A histidine on a strand of the target, with a phenylalanine beside it, marks the site examined here. The target is archaeal large ribosomal subunit protein uL13, and the site extends from that strand to a helical surface rich in arginine and lysine.

Target sequence: MVTVIDGRNLIHGRLASVVAERIMDGEEIVVLNAEAIVITGVKEQVFADFKAKVDRGDTTKRKGPFYPRRADLLFKRCVRGMIPWTTTSGRDAYRRLHVFVGTPKQFQDCEKERPEEACRKITGKYTTLGAVSKFLGSNVR

The starting design is a 66-residue minibinder: GYIVRRLYRLLEEAKRRVTKRNLRRVESQLLDILEDNIRETDEEVRRVIREGIIEYIQLVIEYQNQ

Modelled complex:
């Protein structure tokens, strides 16, 4: 079964956790509009946290992990951190996850889910994964 | 590149005969060329890979409807 999720205004960490659990259970999941996923917190602190991850990857030449800057890849990397990536089952789960900036025309008319666990009232400061991506120097689509 | 051409060859096989085995072959190739493993990819290569992923997803949906 392929589940299509509209990521617009869903909470980043909560969505990633829901997605991680469901792909481990065998679901094939498409997440759309990754740039519009909301990250709660002070914008400048969120940017600094992501920048630190990028900077750690950039200090290595041939061995260090590359940290992505695109919103879709950022979300996918977050999910990877929530699954047993080094196992066969974790790698298979990761293969079932597909994330996109925007909405490809092939998915514009399909039924889309918005997981309730990721739909929370935002009472404080926030930014978006798209704003993080732009800050990190990504060319947005 | 060779990797992108292999992806599309596997996709054509899967389109011709939509089976679990053919879908697994495409899936495995997609993991090997996963975008977060490509450090210096021009946007055209990324676009081609994105289109291939969409085709794969459509084949998965077709398989599940059989």
């Amino acid at each position: 079964m392929v589940t299509v999720i509209d990521g617009r205004n869903l909470i980043h960490g909560r969505l990633a956790s829901v997605v991680a659990e469901r792909i481990m259970d065998g679901e094939e999941i498409v997440v759309l509009n990754a740039e519009a996923i909301v990250i709660t917190g002070v914008k400048e602190q969120v940017f600094a946290d992501f920048k630190a991850k990028v900077d750690r990857g950039d200090t290595t030449k041939r061995k260090g992990p590359f940290y992505p800057r695109r919103a879709d890849l950022l979300f996918k990397r977050c999910v990877r951190g929530m699954i047993p990536w080094t196992t066969t089952s974790g790698r298979d789960a990761y293969r079932r996850l597909h994330v996109f900036v925007g909405t490809p025309k092939q998915f514009q008319d399909c039924e889309k889910e918005r997981p309730e666990e990721a739909c929370r009232k935002i009472t404080g400061k926030y930014t978006t994964l798209g704003a993080v991506s732009k800050f990190l120097g990504s060319n947005v689509r | 590149g060779y990797i992108v051409r292999r992806l599309y060859r596997l996709l054509e096989e899967a389109k011709r005969r939509v089976t679990k085995r053919n879908l697994r072959r495409v899936e495995s190739q997609l993991l090997d060329i996963l975008e977060d493993n490509i450090r210096e990819t021009d946007e055209e290569v990324r676009r081609v890979i994105r289109e291939g992923i969409i085709e794969y997803i459509q084949l998965v949906i077709e398989y599940q409807n059989q």

None of these binders has been made or assayed; all structures and binding effects are computed. In the starting complex, binder helix 3 lies across target V30, H98 and F100, while binder helix 2 faces target K76, Y94 and R95. Each step mutates the incumbent, the best design so far, and is compared with it.

## Step 1: Y56A

The Y56A form of the binder is predicted to grip the target far less tightly. Y56, on helix 3, rests against target H98, whereas the alanine variant cannot be placed reliably on the target. Removing the ring probably takes away an important packing surface. The starting design remains the incumbent.

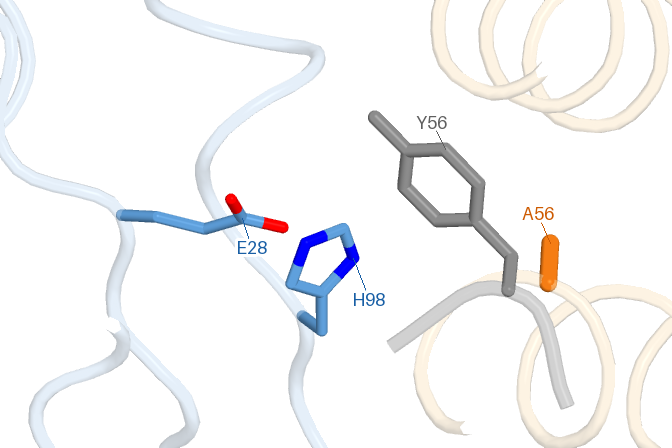
Y56A is shown near target E28 and H98, with the old side chain gray, the new one orange and target residues blue. Dashes in these pictures mark polar contacts in a single prediction; a bond that most other predictions lack is treated as absent in the text.

## Step 2: D36Y

The D36Y substitution reduces predicted affinity for the target. D36, on helix 2, has no lasting contact with the target, yet with tyrosine there the binding arrangement becomes uncertain. The contacts do not explain this loss, and aspartate stays.

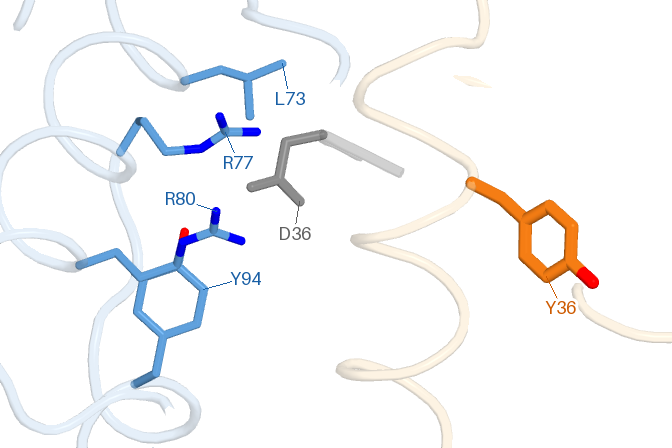
D36Y is overlaid on the incumbent's pose, near target L73, R77, R80 and Y94.

## Step 3: I54S

I54S is flagged for a large predicted loss of affinity. On helix 3, I54 nestles against target F100, P104 and Q106, and the serine variant yields no dependable complex. A small polar side chain is probably a poor match for this largely nonpolar patch. The mutation is dropped.

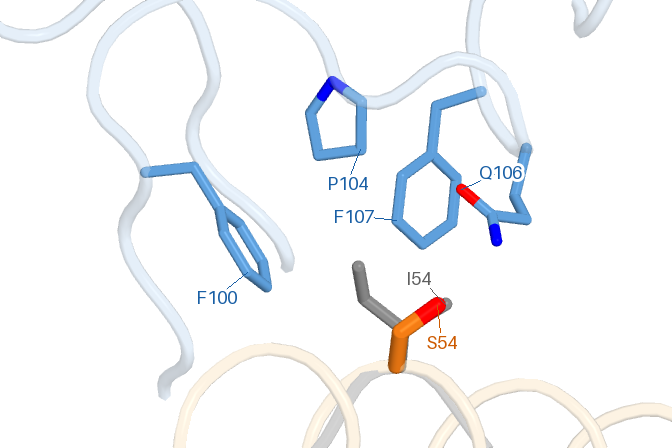
I54S is overlaid on the incumbent's pose, beside target F100, P104, Q106 and F107.

## Step 4: I53T

The calculation estimates that I53T boosts binding. Isoleucine at this helix 3 position touches target H98, while threonine touches both H98 and F100. Elsewhere, binder S28, L34 and Y56 gain contacts with target R95, L73 and E28, respectively. The smaller branched side chain may let the whole binder settle more closely. I53T is carried forward.

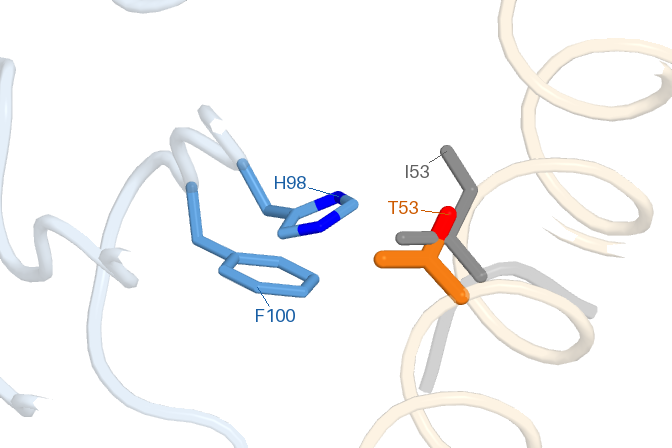
I53T is shown with target H98 and F100.

## Step 5: S28I

When introduced into this binder, S28I has little predicted effect on binding. Serine and isoleucine at this helix 2 position both lie against target R95, so the added bulk finds no new partner. Binder Y56 also loses its packing against target E28. The incumbent keeps S28.

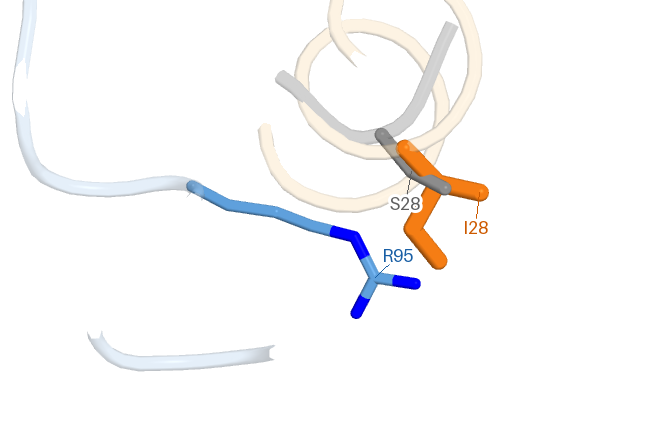
S28I is shown with target R95.

## Step 6: T53A/I57Q

T53A/I57Q leaves the binder's modelled hold on the target far looser than the incumbent's. On helix 3, T53 meets target H98 and F100, and I57 sits among target V30, H98, F100 and F107. The variant has no well-defined placement. A polar amide in that mostly hydrophobic cluster is a plausible cause, but its effect cannot be separated from that of T53A. Neither mutation is kept.

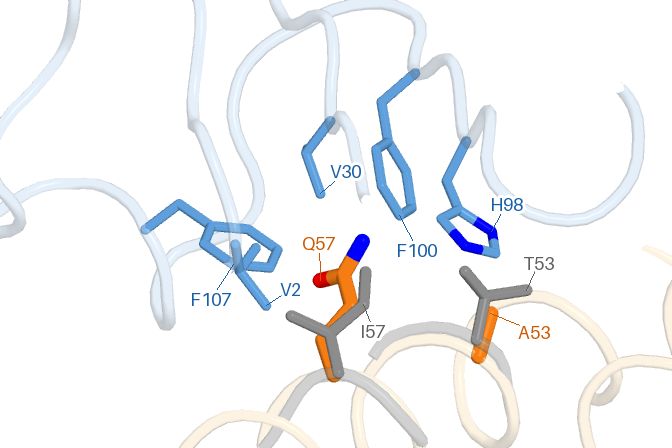
T53A/I57Q is overlaid on the incumbent's pose, with target V30, H98, F100 and F107.

## Step 7: Y56H

The Y56H form is expected to grip the target much less tightly. In the incumbent, Y56 lies against target E28 and H98 and hydrogen-bonds to E28; with histidine, no trustworthy complex emerges. Since alanine also fares badly, the position appears to need tyrosine's size or reach, which a smaller ring cannot supply. Y56 stays.

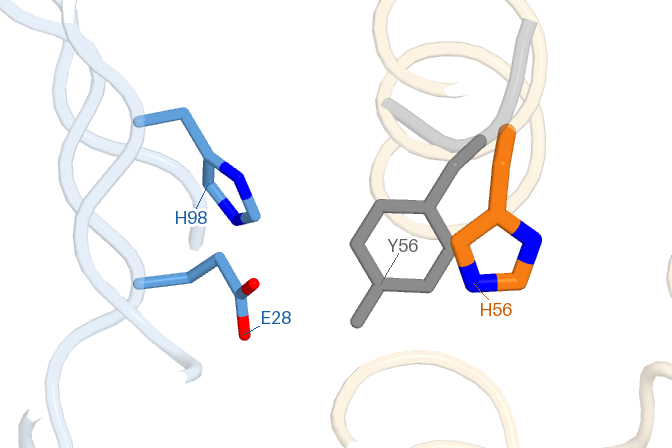
Y56H is overlaid on the incumbent's pose, beside target E28 and H98.

## Step 8: L34D/R39F

The L34D/R39F pair reduces computed affinity. On helix 2, D34 trades leucine's packing against target L73 and K76 for a salt bridge to K76. In the following loop, R39 touches target F66 and hydrogen-bonds to the backbone of target G64, whereas F39 makes no persistent contact.

Binder E35 gains contact with target W85, but binder S28 and Y56 lose target R95 and E28, respectively. The losses apparently outweigh the gains, though neither mutation can be blamed alone. Both are discarded.

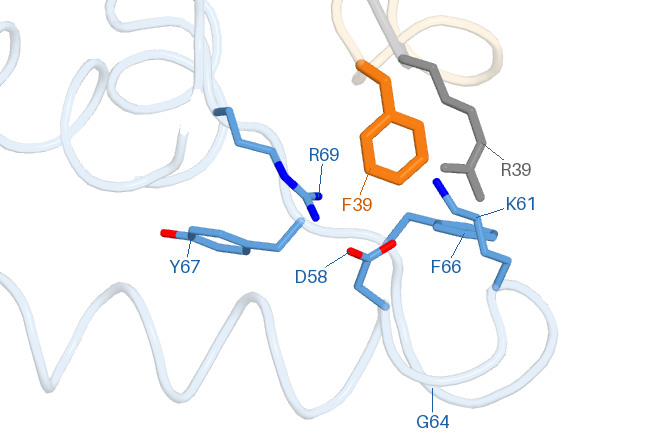
R39F is shown near target G64, F66, Y67 and R69.

## Step 9: S28D/E35N

S28D/E35N is flagged for a predicted loss of affinity. Both positions are on helix 2. D28 turns serine's contact with target R95 into a salt bridge, while N35 gives up glutamate's glancing contact with target R80 and Y94. Binder Q58 now reaches target Q106, but binder L31 and L34 come away from target Y94 and L73, respectively. The charge pair may not repay the lost packing, and the incumbent stands.

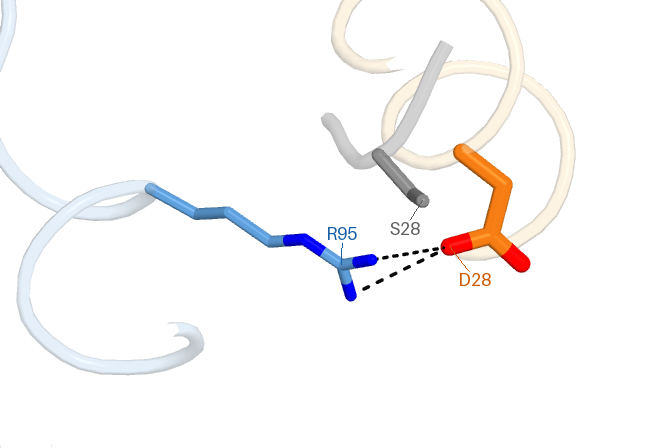
S28D is shown with target R95.

## Step 10: L31E

By the computed estimate, L31E leaves binding about the same. L31, on helix 2, rests on target Y94 and R95; glutamate only grazes these and K76. Binder S28 and L34 lose contact with target R95 and K76, respectively, and binder Y56 loses its hydrogen bond. General attraction between the acid and this basic surface may offset those losses. L31 is retained.

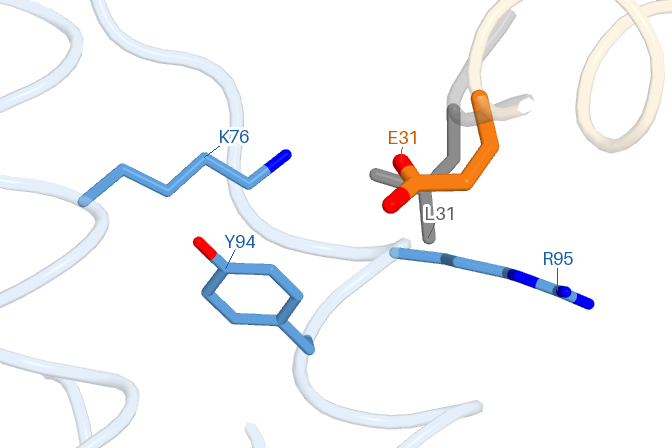
L31E is shown with target K76, Y94 and R95.

## Step 11: R50H/I57T

When introduced together, R50H/I57T severely impairs predicted binding. On helix 3, R50 leans on target F100 and hydrogen-bonds to the backbone of target V101, while I57 occupies the cluster around target V30 and F107. The variant's position on the target is unresolved. As in step 6, a polar replacement for I57 accompanies a large loss, although its share is not isolated. The pair is dropped.

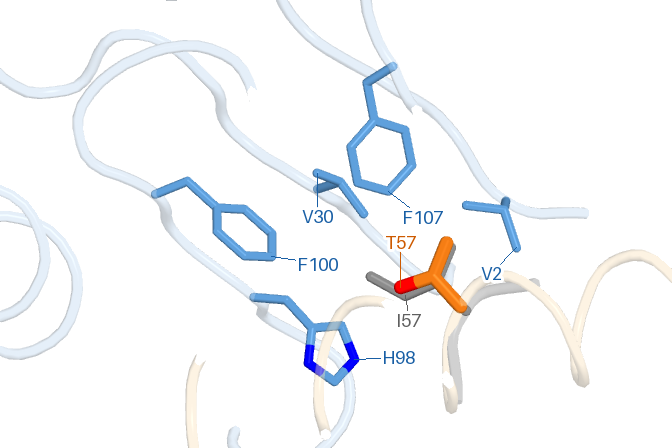
I57T is overlaid on the incumbent's pose, among target V30, H98, F100 and F107.

## Step 12: E35I

E35I leaves the predicted hold on the target much looser. E35, on helix 2, only brushes target R80 and Y94, and isoleucine only brushes target R91. Such marginal contacts do not account for so large a loss, though removing a negative charge near these arginines may contribute. Glutamate stays.

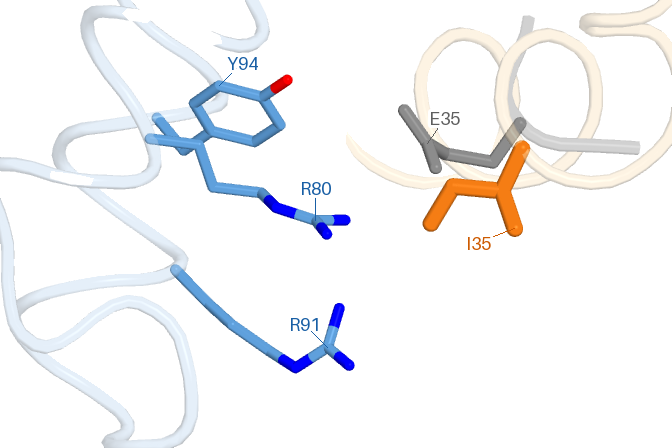
E35I is shown with target R80, R91 and Y94.

## Step 13: L34E/T41D

The L34E/T41D form is predicted to grip the target far more tightly. On helix 2, E34 preserves leucine's contact with target L73 and forms a salt bridge with target K76. In the loop, where T41 has no stable partner, D41 forms a salt bridge with target R70. The gain comes despite binder S28 and L31 losing target R95 and binder Y56 losing its hydrogen bond.

Glutamate's extra methylene may let it both pack and pair charges, where the aspartate of step 8 only pairs them. Each acid comes with a second mutation, however, so the credit cannot be divided. Both L34E and T41D are carried forward.

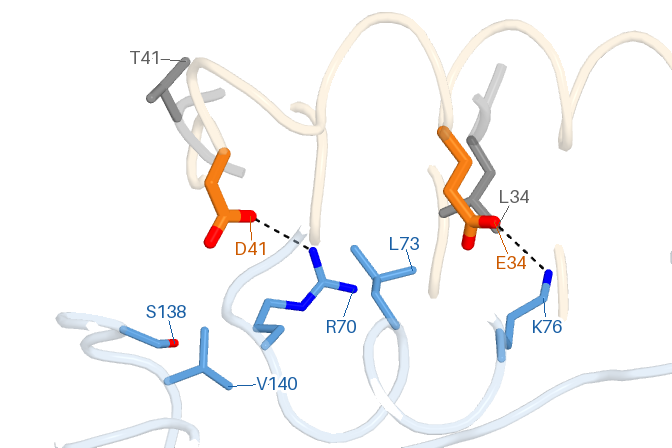
L34E/T41D is shown with target R70, L73 and K76.

## Step 14: R46K

The R46K substitution sharply reduces modelled affinity. R46, on helix 3, lies against target R70 and V140, despite sharing R70's positive charge. Lysine merely skims these and target N139. Binder Y56 regains its hydrogen bond, but the salt bridge from binder D41 to target R70 disappears. The flat guanidinium group of R46 may help position R70 for that bridge. R46 stays.

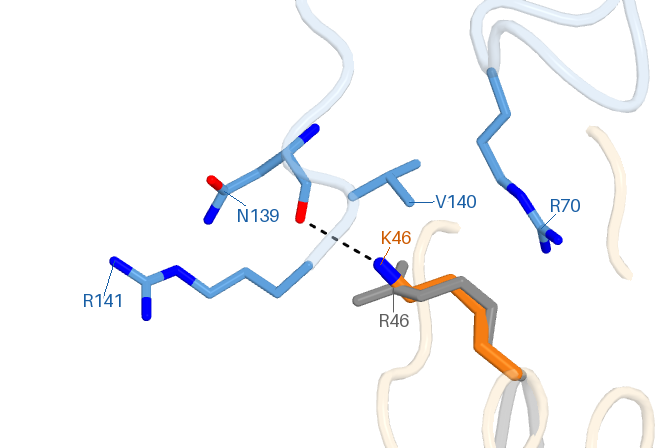
R46K is shown with target R70, N139, V140 and R141.

## Step 15: E27L

E27L is flagged for a large computed loss of affinity. E27, on helix 2, touches target R95 and sits near the like charge of target E28. Leucine would remove that repulsion, yet the variant adopts no convincing bound arrangement. A bulky hydrophobic group may be ill suited to these charged surroundings. The mutation is not kept.

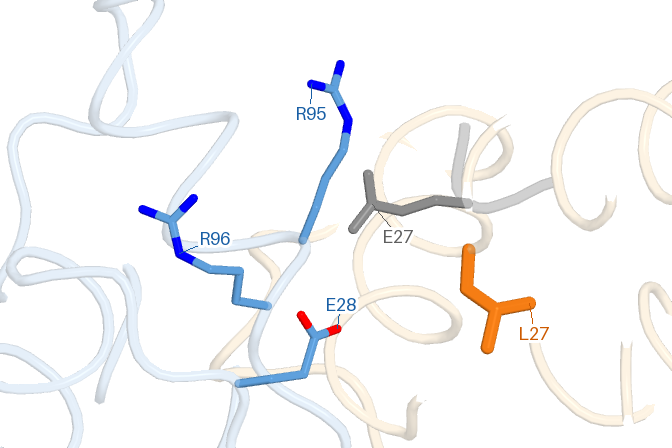
E27L is overlaid on the incumbent's pose, near target E28, R95 and R96.

## Step 16: E27S

The calculation estimates that E27S strengthens binding. Serine keeps the contact with target R95 without placing a negative charge beside target E28. Along helix 2, binder D32 and E35 gain salt bridges to target R91, and binder E34 adds packing against target K76. Given the leucine result, relieving the repulsion seems to help when the replacement is small and polar. E27S joins the incumbent.

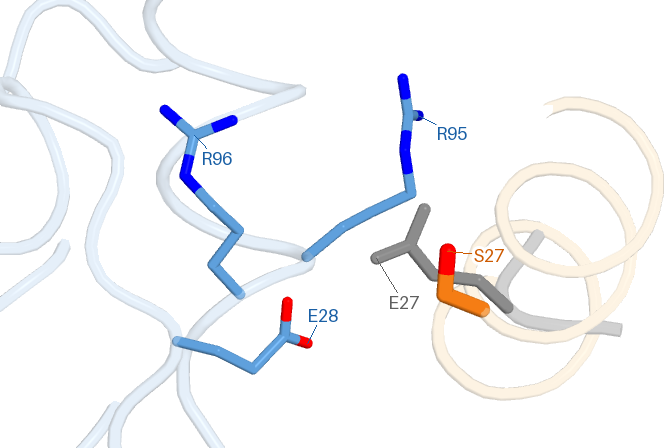
E27S is shown with target E28, R95 and R96.

## Step 17: I38M/R50H

When introduced into this binder, I38M/R50H has essentially no effect on predicted binding. On helix 2, M38 keeps isoleucine's contacts with target F66 and P68 and adds L73. On helix 3, H50 still meets target F100 but exchanges the hydrogen bond to target V101 for contact with P104. Binder E34 loses its packing against target K76.

These changes may simply balance. The tolerance of R50H here points toward I57T as the main liability in step 11, though the backgrounds differ. The incumbent is unchanged.

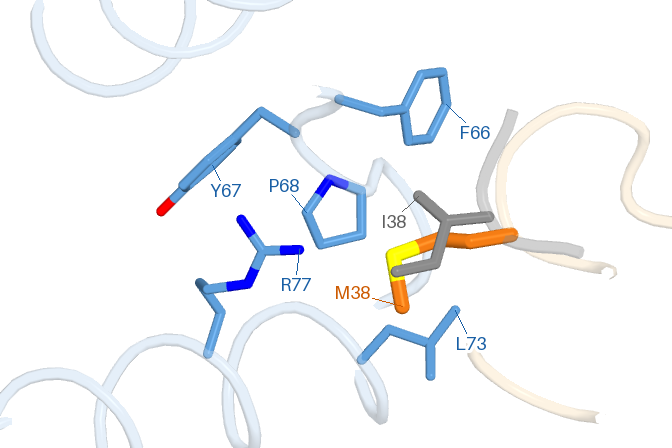
I38M is shown with target F66, Y67, P68, L73 and R77.

## The resulting design

The best design overall is E27S/L34E/T41D/I53T, which is predicted to bind far better than the starting design.

Final sequence: GYIVRRLYRLLEEAKRRVTKRNLRRVSSQLLDIEEDNIREDDEEVRRVIREGTIEYIQLVIEYQNQ

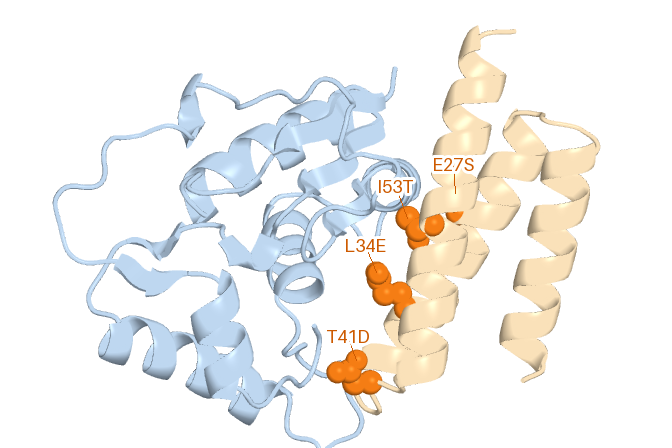
The final complex shows the target in pale blue and the binder in pale orange, with side chains that differ from the start as orange spheres.

Against the target surface around H98 and F100, the predictions favor close packing from binder helix 3: hydrophobic I54 and I57, a full tyrosine ring at 56 and compact threonine at 53. Smaller or more polar replacements at 54, 56 and 57 are disfavored, although the evidence for 57 comes only from paired mutations.

Against the target's basic surface, they favor well-placed acids on helix 2 and the following loop: binder E34 facing target K76, D41 facing target R70, and D32 and E35 facing target R91. They also prefer arginine to lysine at binder position 46, and small, neutral serine at position 27, near target E28. Hydrophobic replacements at binder positions 27 and 35 are best avoided. A new salt bridge does not ensure a predicted gain, and appears most useful when nearby packing, such as that against target L73, is preserved.